The starting design is a 65-residue minibinder against an anti-sigma factor antagonist from Oceanospirillales. All structures here are modeled, so every effect on binding is a prediction rather than a measurement.

Target sequence: MALELYLEEYHELAVITLEGALLASNADYLQNAVTLLLEDGYSRIVIDCEDLISMNSDGLAVLSDLVRELSSRESEGRLVLCNVSTRIRGLIHLSGLDQFLETVSGKNHAIDRVMH

Starting design: PSLSKEERKAIKKKAIAIAEAQGGNPDNIKMMINKKEKIASVFLREPDPDAPGGYKETQIDIPLN

This is the structural model for those sequences.
């Protein structure tokens, strides 16, 4: 199993959980999930990366596109990642995406951050 | 508020078993949890060189109880 994506919808936010590897061959799963959430009226999204083992440049491009899409919406979109491994945080930093993509240490912290 | 990891794993195992009984061998999974309707909609993708885009996708709905 290359990627497992779990989407949970709550009243004021949605949580996406990623397990495995985020690659070009499965990155559309993440884009489609966020698009569906935005169409349903969600603007607060947490991505839990605890079991996300790897991500390549295609995965980084998807995250960049998601940040841009959320910023372009009429509602103020918020996207927060949590439980990001040191290796993946390094990739985000080297690409410069950390200037636009908020990461926090835990899921409860991410939920609080998107709600306030 | 989230489903536990064990609950997600149990739903995944059910959906994969159904797909395998139908001859499938999925390599990617997307699960959408709708707690209001108490349904997990599991989308299973597998390679299919004859399909548009190179994959076919099957949807299996698992009740949340």
């Amino acid at each position: 199993m290359a990627l497992e994506l779990y989407l949970e919808e709550y009243h004021e936010l949605a949580v996406i959980t990623l397990e495995g590897a985020l690659l070009a061959s499965n990155a559309d799963y993440l884009q489609n999930a966020v698009t569906l959430l935005l169409e349903d009226g969600y603007s607060r999204i947490v991505i839990d990366c605890e079991d996300l083992i790897s991500m390549n440049s295609d995965g980084l491009a998807v995250l960049s596109d998601l940040v841009r899409e959320l910023s372009s919406r009429e509602s103020e979109g918020r996207l927060v990642l949590c439980n990001v491994s040191t290796r993946i945080r390094g990739l985000i930093h080297l690409s410069g995406l950390d200037q636009f993509l908020e990461t926090v240490s835990g899921k409860n912290h991410a939920i609080d951050r998107v709600m306030h | 508020p989230s489903l536990s990891k064990e609950e997600r794993k149990a739903i995944k195992k059910k959906a994969i078993a159904i797909a395998e009984a139908q001859g499938g061998n999925p390599d990617n999974i997307k699960m959408m949890i709708n707690k209001k309707e108490k349904i997990a909609s599991v989308f299973l993708r597998e390679p299919d060189p004859d399909a548009p885009g190179g994959y076919k996708e099957t949807q299996i709905d698992i009740p949340l109880n």

The binder's first strand, Asp27 through Ile33, pairs with target Ala2 through Leu7 by backbone hydrogen bonds. Its first helix offers positive side chains to target Glu4, Glu19 and Asp51, while its second and third strands reach target Tyr29. Each trial alters the reference, the best design so far, and is compared with it.

## Trial 1: Ile29 to Val, Lys30 to Arg

Binder Ile29 rests against target Met1 and Glu4, and Lys30 against target Leu5 and Tyr29. True or false: these changes weaken predicted binding.

True, and the binder cannot be placed reliably. Valine may fill too little space, or arginine may fit poorly.

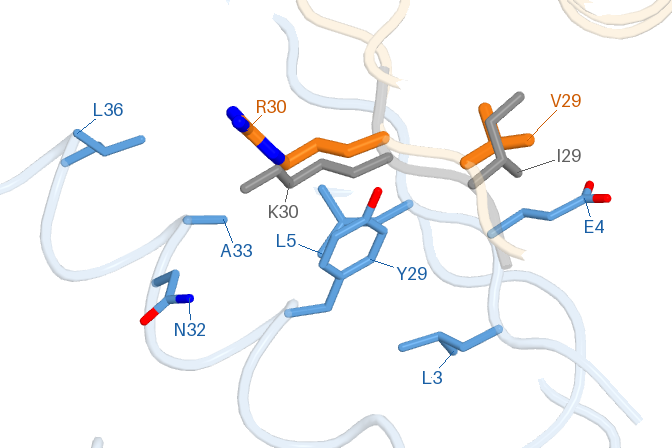
Ile29 to Val and Lys30 to Arg near target Glu4, Leu5 and Tyr29, with old side chains gray, new ones orange and target residues blue. Only one of the repeated predictions is pictured each time, with dashes for its possible hydrogen bonds; the text follows the consensus of the predictions, so the two can differ.

## Trial 2: Ile16 to Met, Arg45 to Ala

Binder Ile16 grazes target Met1, while Arg45 forms a salt bridge with target Asp28 and lies against Tyr29. Does predicted binding get worse or better?

Much worse, with no dependable pose. Alanine can replace neither arginine's charge nor its reach, a plausible cause, though Met16 may contribute.

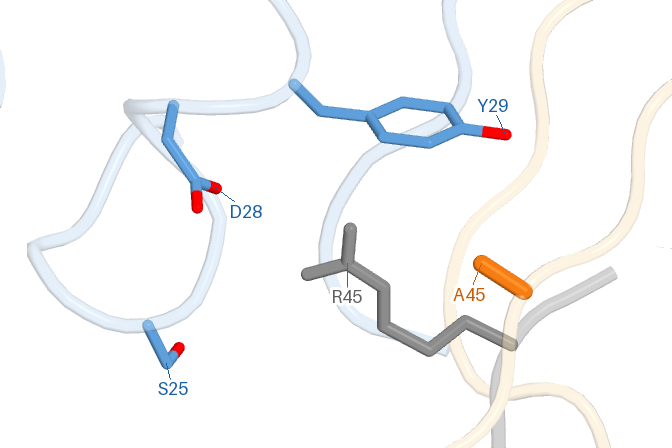
Arg45 to Ala near target Ser25, Asp28 and Tyr29.

## Trial 3: Lys5 to Leu, Lys30 to Leu

Binder Lys5 pairs with target Asp51, and Lys30 touches target Leu5 and Tyr29. Do the leucines cost us any binding?

Yes, a large loss is predicted, and the pose becomes uncertain. Removing the salt bridge may matter, as may branching at position 30.

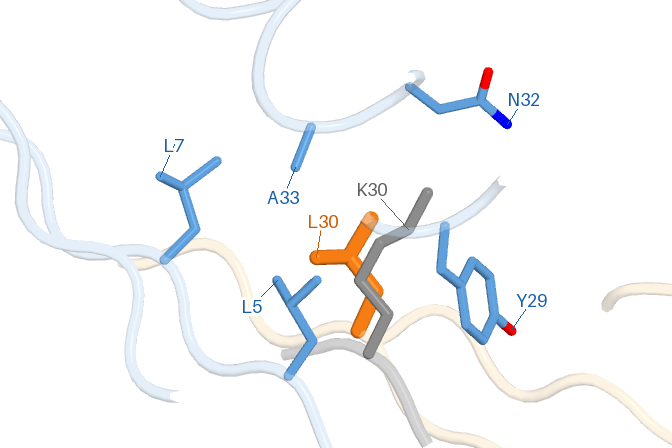
Lys30 to Leu near target Leu5, Leu7 and Tyr29.

## Trial 4: Ser2 to Asp, Glu57 to Ile

Binder Ser2 hydrogen-bonds to target Tyr10 and Lys107, and Glu57 to target Tyr29. Is this variant affinity-enhancing, affinity-reducing or neutral?

Strongly affinity-reducing, by prediction, with no trustworthy placement. Isoleucine's side chain cannot hydrogen-bond to tyrosine, but either change could be responsible.

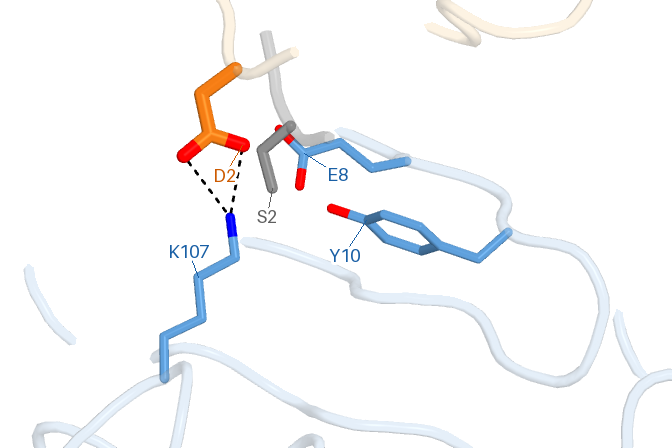
Ser2 to Asp near target Glu8, Tyr10 and Lys107.

## Trial 5: Ile29 to Met

In the pairing strand, binder Ile29 contacts target Met1 and Glu4. True or false: with methionine, the binder no longer binds as well as the reference.

False; it is predicted to bind far better and becomes the reference. Met29 keeps those contacts and the backbone bonds to target Leu3 and Leu5, and also reaches target Tyr6. Its longer, flexible side chain probably settles against the ring, a favorable partner for sulfur.

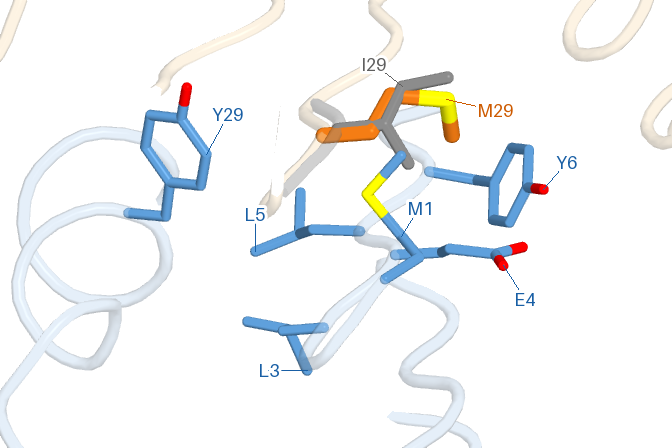
Ile29 to Met near target Met1, Glu4 and Tyr6.

## Trial 6: Lys12 to Arg, Leu44 to Tyr

Binder Lys12, on the helix, pairs with target Glu4, and second-strand Leu44 brushes target Met1 and Tyr29. Should we expect worse or better binding?

Far worse, the prediction says. Arg12 keeps the salt bridge, but binder Ile16 and Met29 lose target Met1, and Asp27 loses its backbone bond to target Ala2. The bulky tyrosine may dislodge the target's N-terminus.

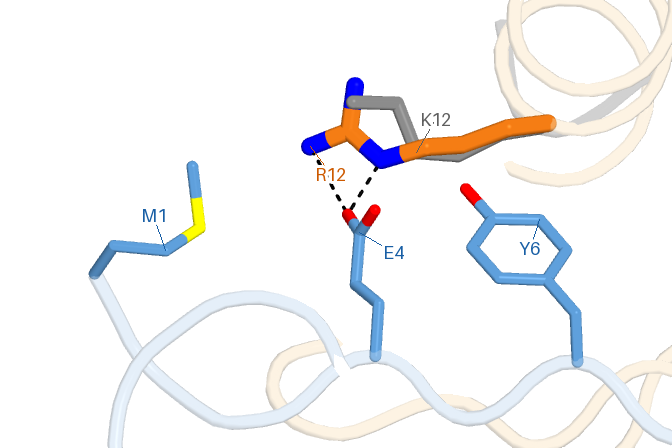
Lys12 to Arg near target Met1, Glu4 and Tyr6.

## Trial 7: Ser2 to Phe, Ile33 to His

Binder Ser2 bonds through its backbone to target Tyr10, while Ile33 pairs with target Leu7 and touches Glu8. Do these changes cost anything?

Yes, predicted binding falls sharply. The binder shifts: Phe2 meets target Tyr6 and Glu8, His33 gains bonds to target Glu4 and Leu5, and Lys5 loses target Asp51. The new rings may favor a poorer strand alignment.

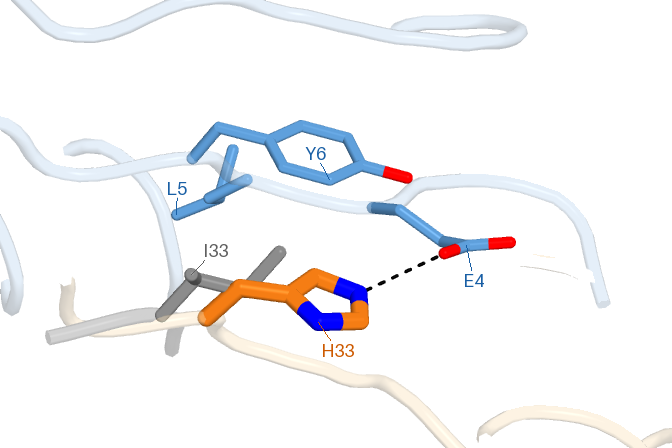
Ile33 to His near target Glu4, Leu5 and Tyr6, with the old binder overlaid on the new pose.

## Trial 8: Lys5 to His, Met31 to Tyr

Binder Lys5 pairs with target Asp51, and mid-strand Met31 lies against target Tyr6. How would you classify the effect on affinity?

As a large predicted reduction, without a reliable pose. Mostly uncharged histidine probably weakens the salt bridge, and tyrosine may crowd the target's ring.

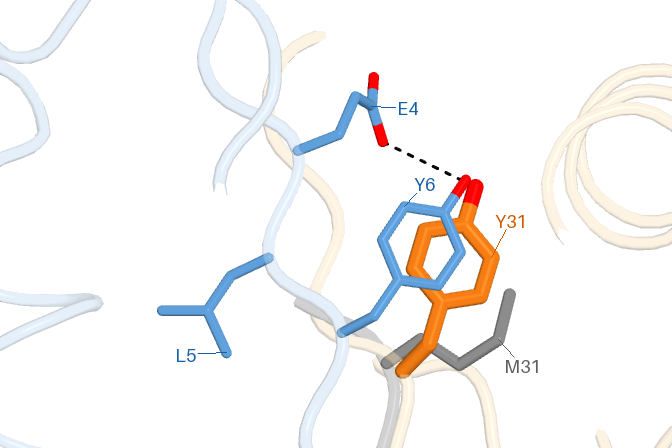
Met31 to Tyr near target Glu4, Leu5 and Tyr6.

## Trial 9: Asn28 to Asp

Binder Asn28 hydrogen-bonds to the target's Leu3 backbone and Asn26, and touches its Tyr29. True or false: aspartate here weakens binding.

True; predicted binding is far weaker and the pose unresolved. Aspartate has nearly the same shape but lacks the amide's hydrogen-bond donor, so it probably leaves a charge poorly satisfied in the interface.

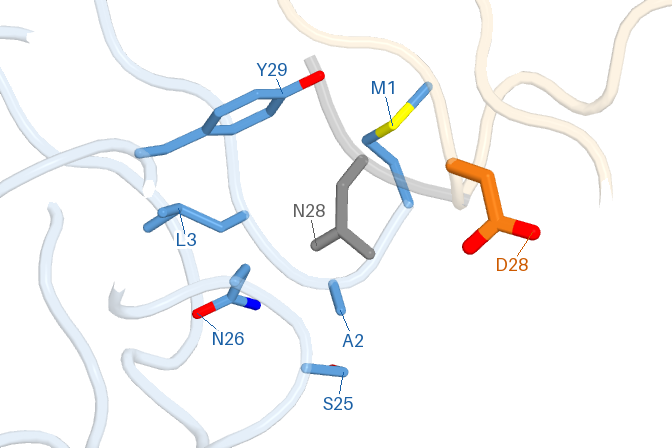
Asn28 to Asp near target Leu3, Asn26 and Tyr29, with the variant overlaid on the earlier pose.

## Trial 10: Glu6 to Lys

Binder Glu6, on the helix, has no lasting target contact. Does reversing its charge make binding worse or better?

Most likely neither: predicted binding is about the same, and the reference stays. Lys6 finds no steady partner either, presumably because it faces solvent.

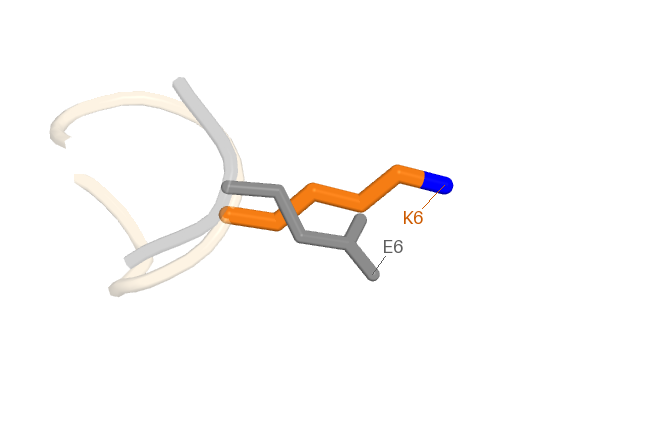
Glu6 to Lys, with no target residue near enough to show.

## Trial 11: Pro26 to Arg, Glu57 to Val

Binder Pro26, in a loop, touches target Met1, and Glu57 hydrogen-bonds to target Tyr29. Is there a cost in binding?

Yes, a heavy predicted one, and no clear pose emerges. Proline's rigidity may position the pairing strand, though losing the glutamate could also matter.

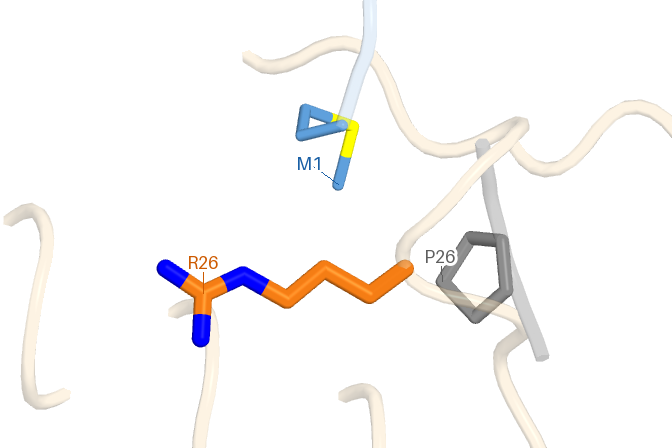
Pro26 to Arg near target Met1, with the variant overlaid on the earlier pose.

## Trial 12: Asp27 to Met, Met31 to Tyr

Binder Asp27 pairs backbones with target Ala2, and Met31 contacts target Tyr6. Does this variant enhance affinity, reduce it or leave it unchanged?

It greatly reduces predicted affinity, leaving the placement uncertain. Tyr31, shared with trial 8, is the natural suspect, but neither trial isolates it.

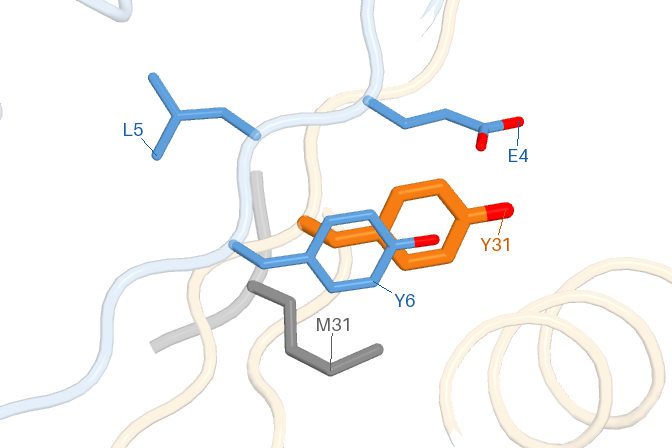
Met31 to Tyr beside target Glu4, Leu5 and Tyr6.

## Trial 13: Met32 to Leu, Tyr55 to Lys

Binder Met32 touches target Leu7 and Leu36, while third-strand Tyr55 has no steady target partner. True or false: this variant binds less well than the reference.

False; predicted binding improves, and both changes carry forward. Leu32 keeps only target Leu7 and binder Lys30 loses target Leu5, but Lys55 hydrogen-bonds to the backbone of target Ser25. That bond may outweigh the lost packing, though the credit cannot be divided.

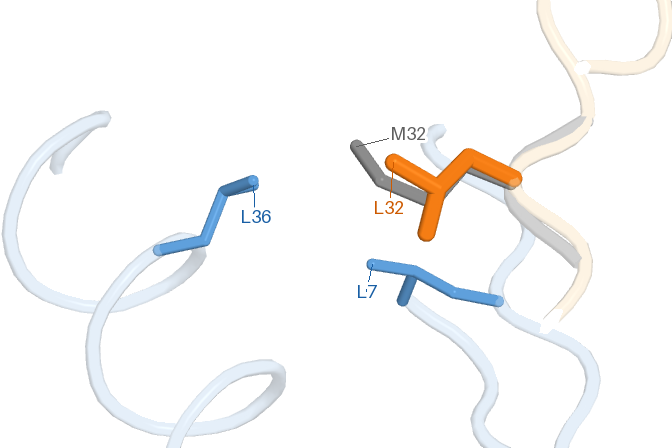
Met32 to Leu near target Leu7 and Leu36.

## Trial 14: Lys30 to Val, Phe43 to His

Binder Lys30 leans on target Tyr29, which second-strand Phe43 only skims. Can you tell whether binding gets worse or better?

It is predicted to get much worse. Both new residues contact target Tyr29 and Val30 reaches target Leu3, but the binder shifts, losing bonds to target Glu8, Tyr10 and Glu19. Short, branched valine may encourage the move.

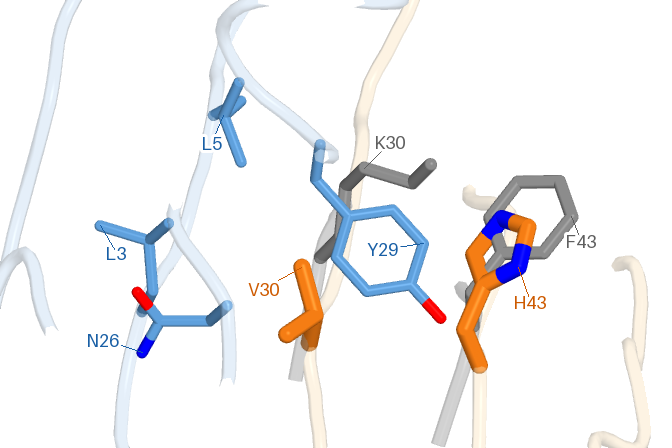
Lys30 to Val and Phe43 to His near target Leu3 and Tyr29, with the old binder overlaid on the new pose.

## Trial 15: Lys30 to Val, Ile33 to Leu

Binder Lys30 touches target Tyr29, and Ile33 touches target Glu8. Does this pair cost us binding?

Yes, much of the predicted binding is lost. The pose shifts, with Val30 adding target Leu3 and Asn26, Leu33 moving onto target Tyr6, and the bond to target Ala2 breaking. Either change could disturb the strand pairing.

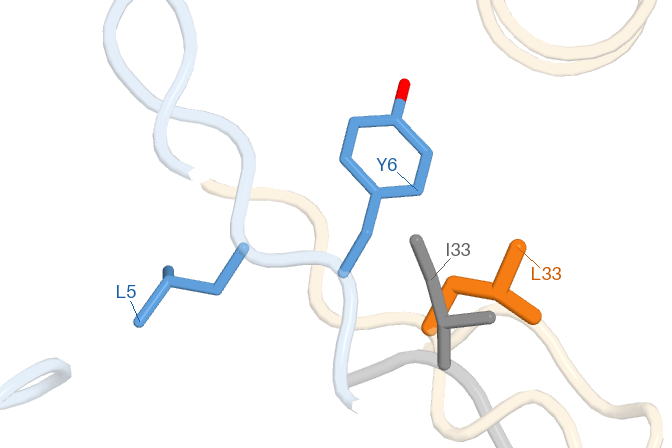
Ile33 to Leu near target Leu5 and Tyr6, with the old binder overlaid on the new pose.

## Trial 16: Lys9 to Arg, Asn34 to Thr

Binder Lys9, on the helix, bridges target Glu4 and Glu19, while Asn34 makes no lasting target contact. Is the variant affinity-enhancing, affinity-reducing or neutral?

Strongly affinity-reducing in the prediction, with no settled pose. Arginine may fit poorly between the glutamates, but the contacts offer no clear explanation.

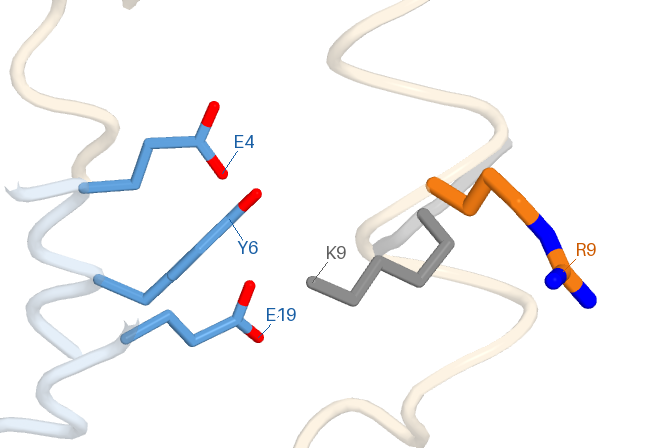
Lys9 to Arg near target Glu4, Tyr6 and Glu19.

## Trial 17: Ser2 to Ala, Phe43 to His

Binder Ser2 has a backbone bond to target Tyr10, and Phe43 grazes target Tyr29. True or false: these changes weaken binding.

False; binding is predicted to improve, making this the reference. Ala2 only brushes target Glu8 and Tyr10, as His43 does target Tyr29. Binder Lys30 regains target Leu5, while binder Arg8, Lys55 and Glu57 lose polar links to the target. These contacts do not readily explain the gain, but it casts more suspicion on Val30 in trial 14.

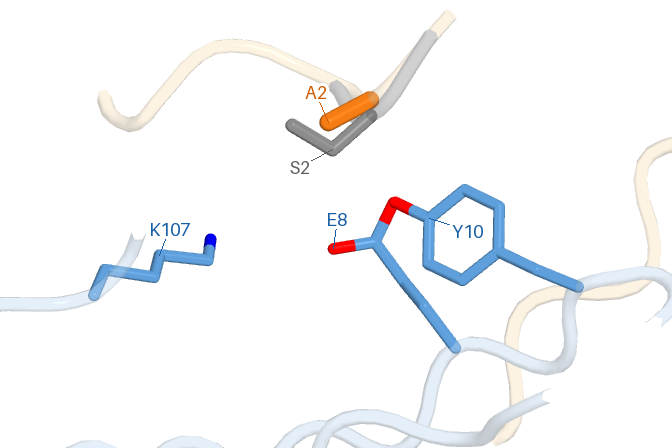
Ser2 to Ala near target Glu8, Tyr10 and Lys107.

## Trial 18: Ile33 to Leu

Binder Ile33 pairs backbones with target Leu7 and rests against Glu8. Is binding worse or better with this change alone?

Far worse, by prediction. Leu33 pairs with target Leu5 instead, nestling against target Leu5, Leu7 and Ala33. Binder Lys9 loses its salt bridges, and binder Leu3 its bond to target Glu8. Isoleucine branches next to the backbone, which favors strands and probably holds this one in register.

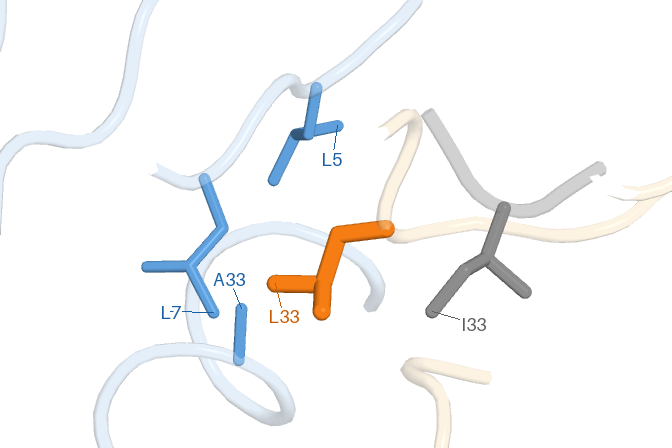
Ile33 to Leu near target Leu5, Leu7 and Ala33, with the old binder overlaid on the new pose.

## What this target wants

The best design comes from trial 17 and is predicted to bind far better than the start. It carries Ser2 to Ala, Ile29 to Met, Met32 to Leu, Phe43 to His and Tyr55 to Lys.

Final design: PALSKEERKAIKKKAIAIAEAQGGNPDNMKMLINKKEKIASVHLREPDPDAPGGKKETQIDIPLN

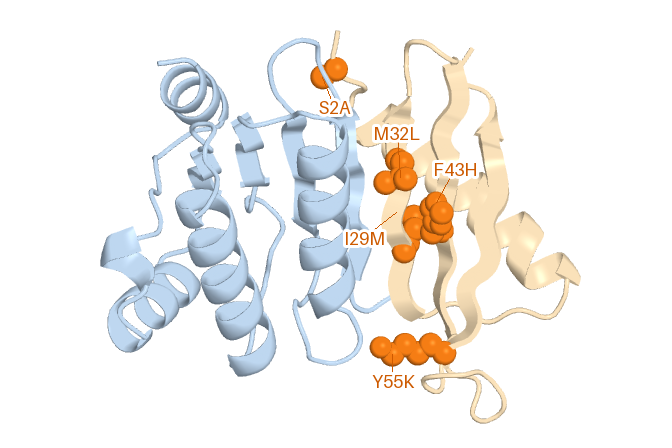
The final complex, with the target pale blue, the binder pale orange and side chains that differ from the start as orange spheres.

The predictions favor a binder strand held in register along target Ala2 through Leu7. Single changes give the clearest preferences: an amide at binder position 28, a long, flexible methionine at 29 to reach target Tyr6, and isoleucine at 33. Binder Lys30, Met31 and Leu32 complete the strand's packing.

Around that strand, the favored design meets acids with positive side chains: binder Lys5 with target Asp51, Lys9 with target Glu4 and Glu19, Lys12 with target Glu4, and Arg45 with target Asp28.

The predictions disfavor aspartate at binder position 28 and leucine at 33, however conservative they look. Paired changes also warn, less conclusively, against replacing Lys30, putting tyrosine at 31 or 44, making position 57 hydrophobic, or removing the charge at 5 or 45.